The target was a protein of the Bet v I/major latex protein family from Escallonia, a family that also includes the major birch pollen allergen. The binder was a minibinder of 80 residues. Every structure and every binding outcome described here was computed, not measured.

Target sequence: MHGKLSSEVTINVPASEAWDLYGTLKLADVVIPEFFSKIDVLKGDGEVGTVLKLFFNPGALFYAFEETIVTIDNKKMIKETDASKGGYLDMGFNLYRIRYDVIPKTRNSCITRVTVEYDLKEGWIYNTSHVSLLPFMGFLRAGSAYLLANTKSKTSD

Starting design: MAKQKTYYDVYLTKKEFKKFKKRKPVLSKQFKNLKIKFHKDEDGNLTPVVRFSVEENDPDSYEKKFKKLQKAFADIFKDV

This is the structural model for those sequences.
Amino acid sequence: MHGKLSSEVTINVPASEAWDLYGTLKLADVVIPEFFSKIDVLKGDGEVGTVLKLFFNPGALFYAFEETIVTIDNKKMIKETDASKGGYLDMGFNLYRIRYDVIPKTRNSCITRVTVEYDLKEGWIYNTSHVSLLPFMGFLRAGSAYLLANTKSKTSD
Amino acid sequence: MAKQKTYYDVYLTKKEFKKFKKRKPVLSKQFKNLKIKFHKDEDGNLTPVVRFSVEENDPDSYEKKFKKLQKAFADIFKDV
């Protein structure tokens, strides 16, 4: 079974400032205490092929997993990461992909979008219950709060 | 205020689409805003997509509806 879950919000910051967050490893600093206990960079420096190990807070379904950056398009402002070791791959997922889009609206506003794309193996279809949009809506909320606090466009002079 | 838009798309094989169409009348009573779309790839091939969009502002309410729909699809497609 192949599915996509998506959430987006319009924010009053320039797209370039949102892209500096969502298109880089800086996003890790925004999500760490609320959603992850730790994020290690195992390989790379934020480019395609960068490998991250994400450690969940206590009570999660699994302890940790690795993801790999598979797409960075700075022109279209698109970043995609794939689960590449452990976690979701041990639960019958052929694909577990997170995509961030930044879409300009005005000079001082943009849309920030997160999309979870997944593909479950036959016989594993009930594990779709482990695909949740709530954490990613939380990432967008935390990212928006960070951007609004740190951008001069918020200060409406 | 921030404008939140949320959706869930399921991409169907031919077998899954046949089973979905048989159950669509029952599903449409349970899940409002359930739409069928067709995704065209670069080669012109069409894939049926079932989209569920949520218009509520409460994230926990969205999650409950998504979980119910995820289970309904799993029940329909378990024997595909």

In its modelled complex, the starting design laid its first strand along the target's N-terminal strand, where the backbones of K5, Y7, D9 and Y11 formed H-bonds with the target's E8, S6, K4 and H2. Its second helix lay against the target's C-terminal region. There P59 and Y62 packed on M137, the side chains of E63, K67 and Q70 formed H-bonds between T128 and S132, and A74, D75 and K78 met I125 and Y126. Each variant was built from the best design so far, the current lead, and its changes were kept only if it ranked better.

The first variant combined Y to S at position 11, on the first strand, with Y to F at position 62, on the second helix. Besides its backbone H-bond with the target's H2, Y11 had packed on H2 and K4; Y62 had packed on M137. The variant was predicted to bind worse than the starting design, which remained the current lead. S11 kept the backbone H-bond but lost the packing, and F62 packed on L133 instead. The loss of a large aromatic side chain at position 11 may explain the drop, though the two changes were not separated.

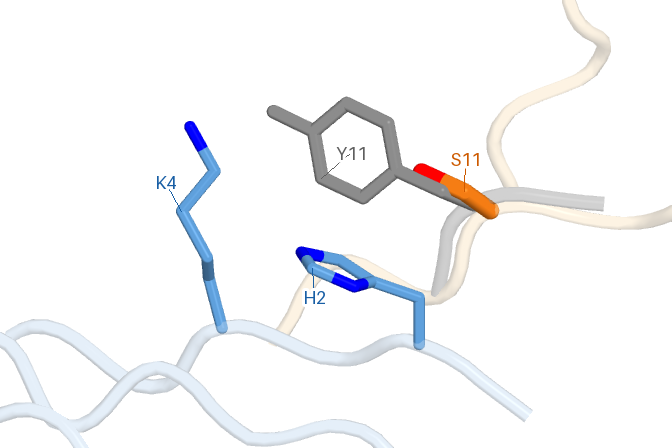
Y to S at position 11, with the old side chain in gray, the new one in orange and the target's H2 and K4 in blue. Each close-up shows one of several predicted models, with close polar atoms joined by dashes; the text goes by what most predictions agree on, which may be fewer bonds.

Another variant carried T to Q at position 6 and A to T at position 74. T6 had formed an H-bond to S7 on the target's edge strand, and A74, on the second helix, had packed on I125 and Y126. By the score this variant was inferior, and neither change was kept. Q6 still reached S7 and also packed on M137, while T74 added an H-bond to T128. Elsewhere, K67 lost its H-bond to the backbone of V131 and D75 its H-bond to Y126. This mixture of gains and losses does not clearly explain the result.

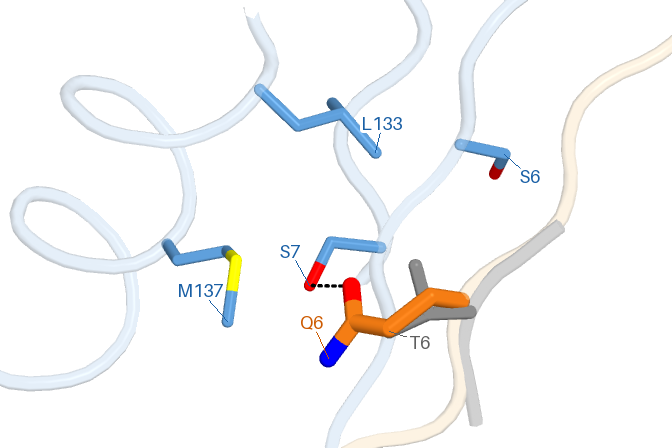
T to Q at position 6, near the target's S7, L133 and M137.

Next came D to N at position 9 with E to I at position 63. The backbone of D9 had paired with that of K4; E63 had formed an H-bond to S132 and packed on S132 and L134. Predicted binding was weaker, and the current lead stood. The binder took up a different pose, in which N9 met S6 rather than K4 and I63 packed on the target's F35. Isoleucine's side chain cannot form the H-bond that E63 made, which may have contributed.

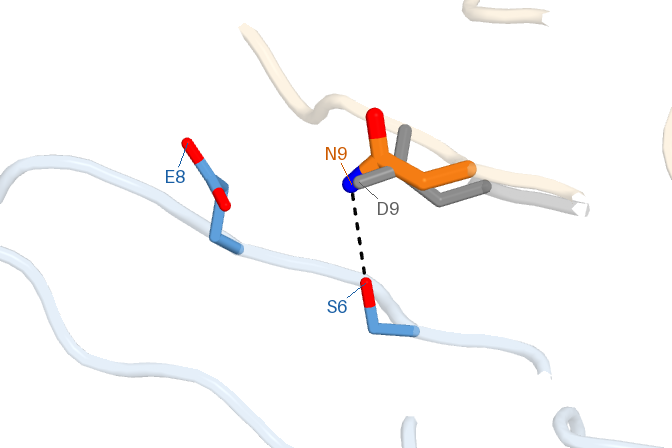
D to N at position 9, with the old binder laid onto the new pose, near the target's S6 and E8.

Position 9 was changed again, this time from D to H, together with P to H at position 59, where the proline had packed on M137. The variant was predicted to bind worse than the current lead and was dropped. H9 kept the backbone H-bond with K4, and H59 kept M137 while gaining packing and an H-bond to R141. One possible reason is the loss of D9's negative charge close to the target's lysine.

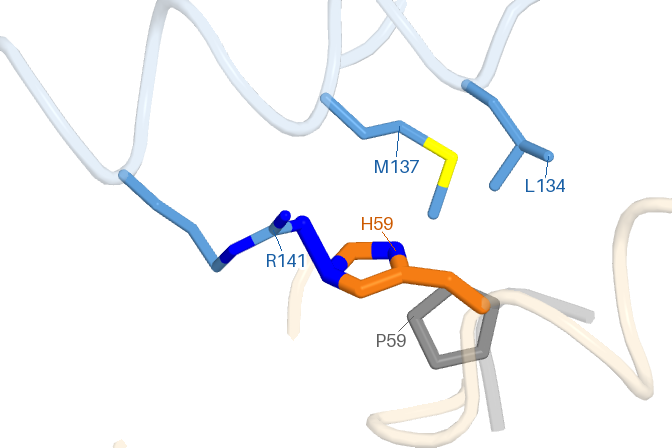
P to H at position 59, near the target's L134, M137 and R141.

A variant with K to E at position 67 and K to H at position 78 altered two lysines of the second helix. The side chain of K67 had formed H-bonds to the backbone of S129 and V131, and K78 had packed on Y126. By the score it was level with the current lead, which was retained. E67 made no steady contact with the target, whereas H78 still packed on Y126. The H-bonds of K67 may therefore have counted for little in the prediction, unless the other change compensated.

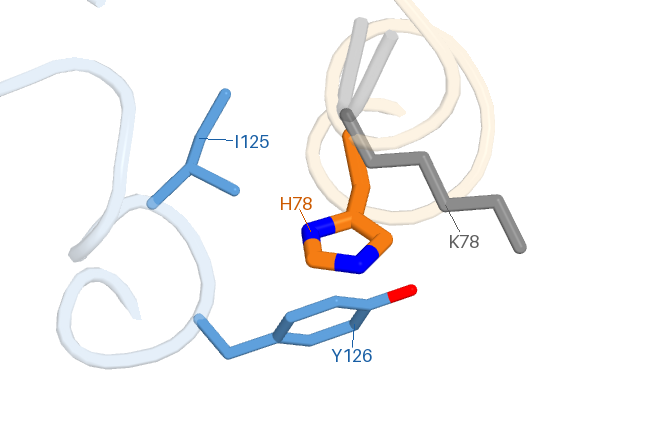
K to H at position 78, near the target's I125 and Y126.

The following variant had Y to F at position 11 and E to S at position 63. Y11 had packed on H2 and K4, and E63 had bonded to S132. Predicted binding was about the same, so the starting design was still the current lead. F11 kept every contact of the tyrosine, while S63 only grazed S132 and L134. The tyrosine's hydroxyl had no recorded partner, so its removal would be expected to cost little.

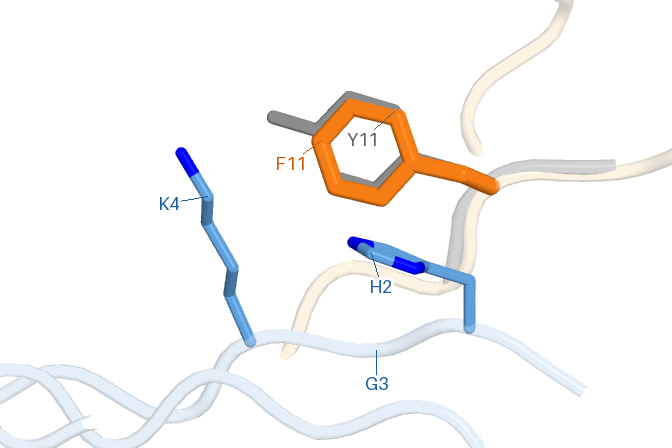
Y to F at position 11, near the target's H2, G3 and K4.

In the next variant, D to N at position 9 was joined by F to E at position 77, near the end of the second helix, where the phenylalanine had packed on M1. It was predicted to bind far worse and was rejected. The pose shifted: N9 turned to S6 and E8, and E77 had no steady contact. A charged side chain is a poor substitute for an aromatic one beside a methionine, which probably weighed on the result, although N9 was present too.

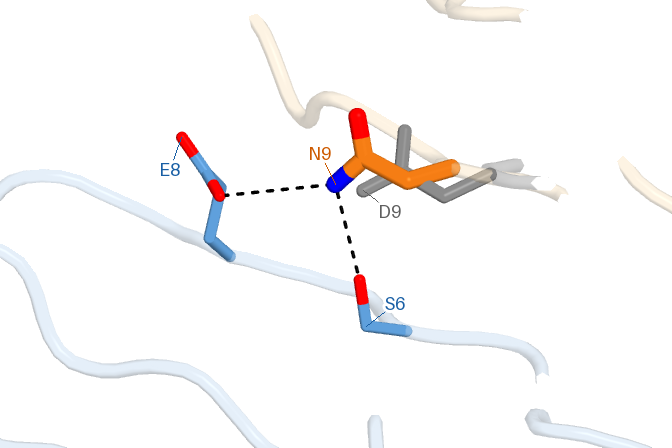
D to N at position 9, with the old binder laid onto the new pose, near the target's S6 and E8.

Two second-helix positions were then changed to leucine: F to L at position 66 and Q to L at position 70. F66 had made only marginal contact with L5 and L133, while Q70 had packed on T128 and formed H-bonds to the backbone of T128 and V131. The variant was inferior by the score, and the current lead was unchanged. L66 packed on L5, and L70 kept T128 but neither H-bond. Leucine has no polar group to replace them, a likely part of the loss.

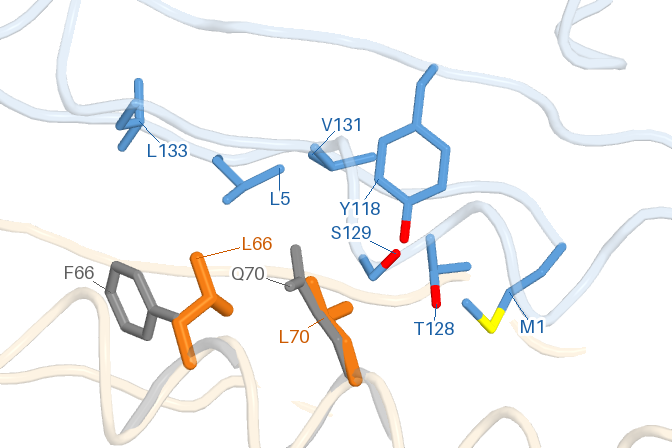
Q to L at position 70 and F to L at position 66, near the target's L5, T128, V131 and L133.

A further variant paired Y to V at position 8 with Y to F at position 11. Y8 had packed on L5 and Y118 and formed an H-bond to Y118; Y11 had its usual contacts with H2 and K4. Predicted binding was weaker, and both changes were discarded. F11 again kept the tyrosine's contacts, but V8 reached only L5. Valine is smaller and has no hydroxyl, which fits the loss of Y118.

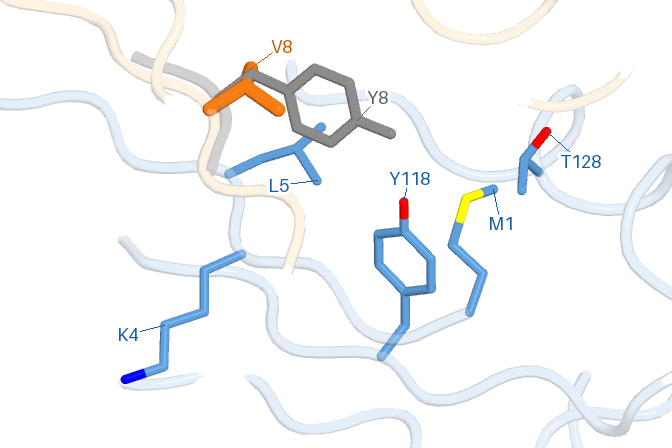
Y to V at position 8, near the target's L5 and Y118.

E to M at position 16, on the first helix, was combined with F to L at position 66. E16 had barely met the target's M1, and F66 had touched L5 and L133 only lightly. This variant was predicted to bind better and became the current lead, with M16 and L66 both carried forward. M16 packed on M1 and L66 on L5, while Q4 gained an H-bond to the backbone of M137. A nonpolar side chain probably suits M1 better than a charged one, but the two changes were not tested apart.

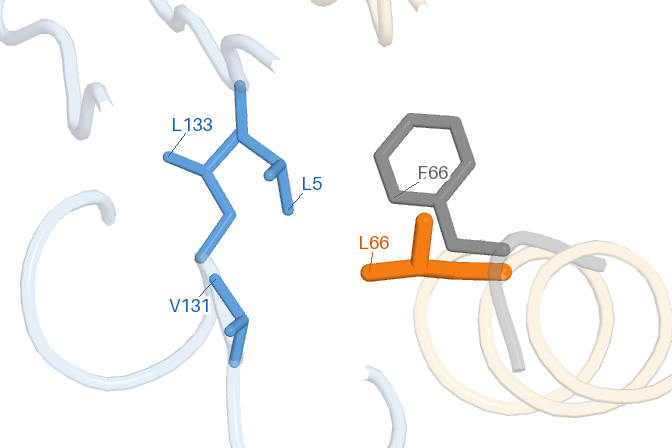
F to L at position 66, near the target's L5, V131 and L133.

From this new lead, a variant was made with P to I at position 59 and D to Y at position 60. P59 had packed on M137, and D60 had made slight contact with L134. It scored about the same and did not displace the lead. I59 packed on both L134 and M137, and Y60 on L134, but Q4 and T6 lost their contacts with M137. The gains and losses may have cancelled.

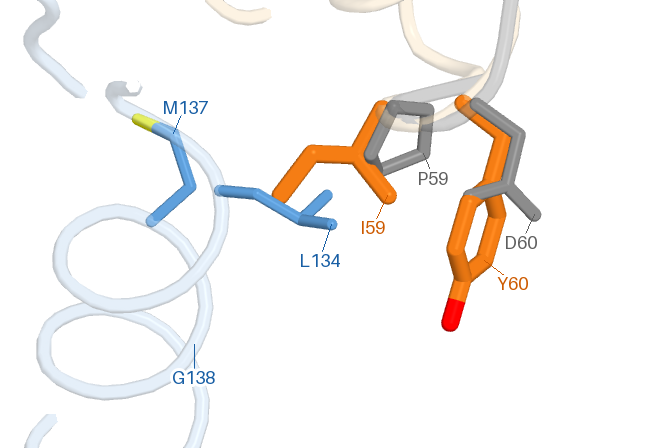
P to I at position 59 and D to Y at position 60, near the target's L134 and M137.

Two changes on the first strand preserved charge: K to R at position 5 and D to E at position 9. K5 had paired with and packed on E8, and D9 had paired with K4. Predicted binding was no different in any clear way, and the lead was kept. R5 and E9 repeated the old contacts, as might be expected from side chains of the same charge, although Q4 exchanged its contacts with V9 and M137 for an H-bond to S7.

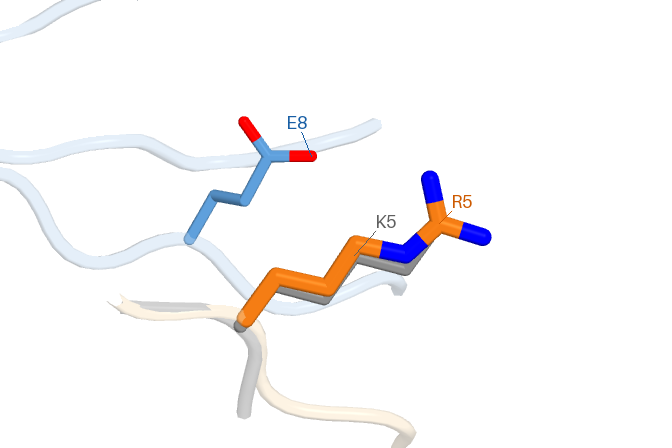
K to R at position 5, near the target's E8.

Another variant brought E to I at position 63 together with A to P at position 74. E63 had bonded to S132 and packed on L134; A74 had packed on I125 and Y126. It was predicted to bind far worse, and the lead stayed in place. The pose shifted, I63 kept only L134, and P74 had no steady contact. Proline tends to disrupt a helix, so it is a plausible main cause, but I63 may have added to the damage.

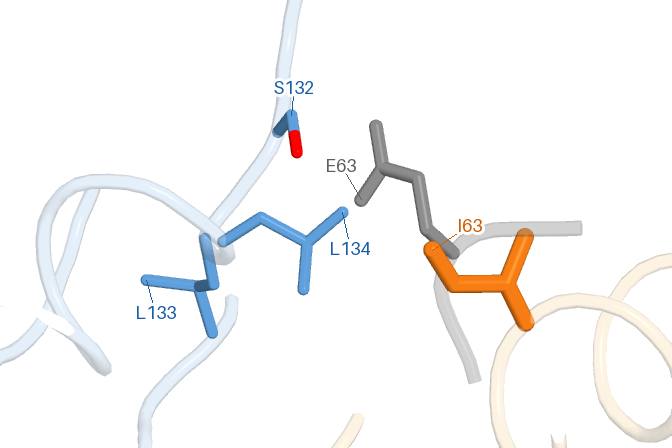
E to I at position 63, near the target's S132, L133 and L134.

Q to F at position 4, on the first strand, was then joined to Y to F at position 62. Q4 had packed on V9 and M137 and formed an H-bond to the backbone of M137, while Y62 had packed on L133. The variant was superior by the score and became the current lead, so F4 and F62 were both retained. F4 packed on V9, M137, L140 and R141, and F62 on L5, L133 and M137. Large aromatic side chains probably suit this mostly nonpolar surface, though the share of each is unknown.

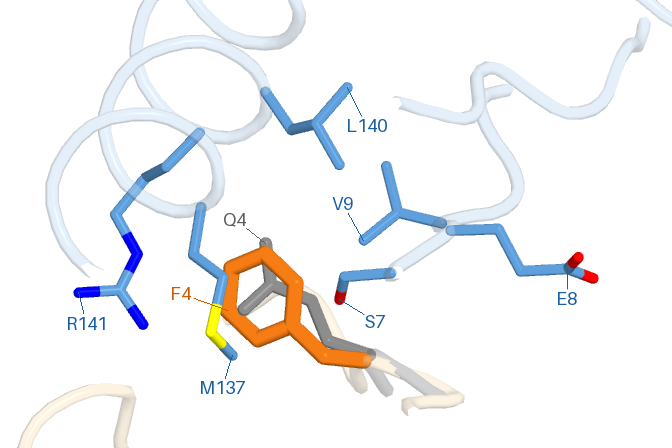
Q to F at position 4, near the target's V9, M137, L140 and R141.

On that lead, T to N at position 6 was tried with E to L at position 42, in a loop. T6 had formed an H-bond to S7 and packed on it; E42 had made no steady contact. The result was about level, and neither change was adopted. N6 kept the H-bond and packed on L133 and M137, L42 stayed clear of the target, and Y8 lost its H-bond to Y118. Asparagine is polar like threonine, which fits the H-bond surviving.

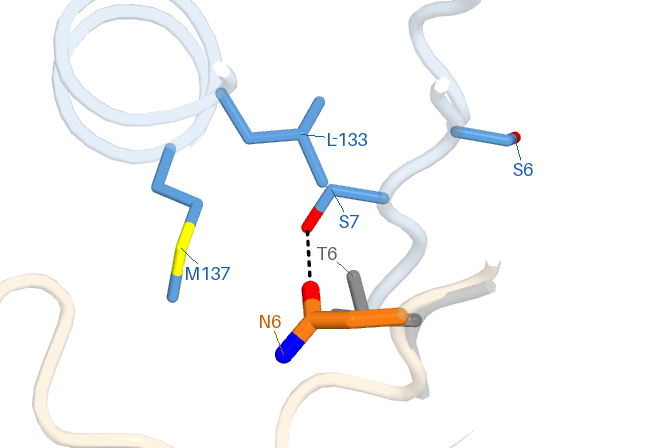
T to N at position 6, near the target's S7, L133 and M137.

Y to F at position 11 returned in a variant that also had H to G at position 39, on the second strand. Y11 had its contacts with H2 and K4, and H39 had none that were steady. Predicted binding was again about the same, leaving the lead as it was. F11 preserved all the old contacts and G39 made none, in keeping with an aromatic ring being what matters at position 11.

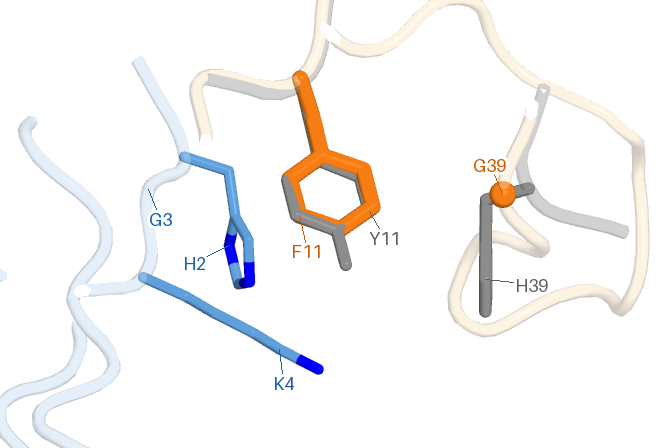
Y to F at position 11 and H to G at position 39, near the target's H2, G3 and K4.

A variant with A to I at position 2 and L to R at position 66 changed two residues at the edges of the contact. A2 had packed on V9, and L66 on L5. It was neither clearly better nor clearly worse by the score, and the lead was not replaced. I2 added packing on R141, and R66 kept L5 while forming H-bonds to the backbone of S129 and V131. Y8 lost its H-bond to Y118, but the contacts do not show why so many additions brought no gain.

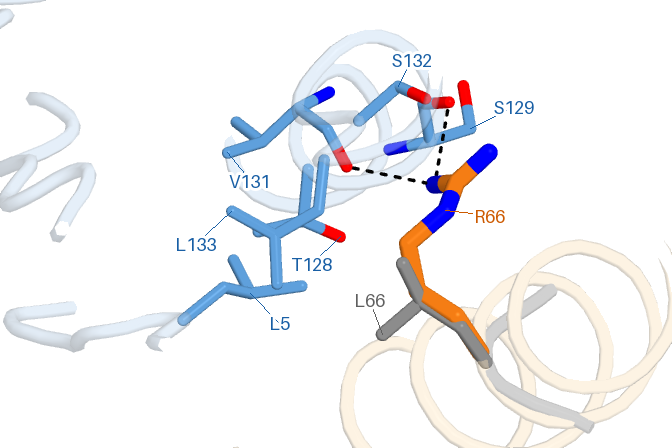
L to R at position 66, near the target's L5, S129, V131 and S132.

The best design overall was therefore the lead carrying F4, M16, F62 and L66. It was predicted to bind far better than the starting design, and its modelled interface was confident.

Final design: MAKFKTYYDVYLTKKMFKKFKKRKPVLSKQFKNLKIKFHKDEDGNLTPVVRFSVEENDPDSFEKKLKKLQKAFADIFKDV

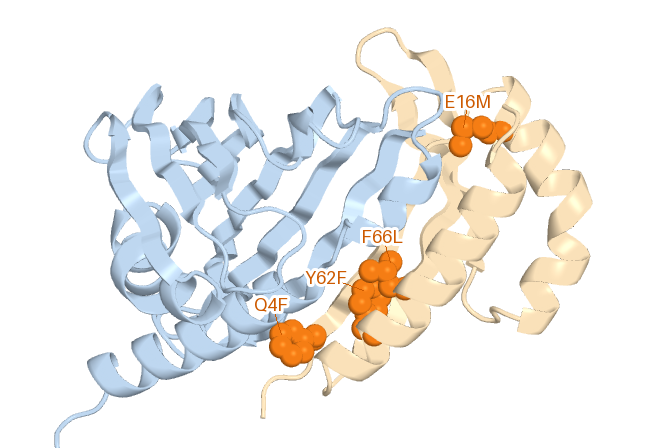
The whole final complex, with the target in pale blue, the binder in pale orange and the side chains that differ from the start as orange spheres.

For this target, the predictions favor a binder strand paired with the target's N-terminal strand and a helix set against its C-terminal region. On the strand, position 11 needs an aromatic side chain: phenylalanine kept the tyrosine's contacts, and serine did not. Tyrosine looks preferable to valine at position 8, where it reaches Y118. Position 9 appears to want a negative charge near K4, since glutamate was tolerated while asparagine and histidine appeared only in weaker variants, always beside another change. Phenylalanine at position 4 is favored over glutamine, with the doubt that it arrived together with F62.

Around M1, nonpolar side chains at positions 16 and 77 fit the predictions better than glutamate. On the second helix, position 62 suits an aromatic residue facing L5, L133 and M137, and position 70 a polar one that can bond to the backbone of T128 and V131. Position 63 seems better polar, as both variants with isoleucine there fell. Position 74 is best left as a small alanine, with proline avoided above all. Positions 66 and 67 were more forgiving. Because nearly every change was tested alongside another, these preferences are inferences from computed results, not established rules.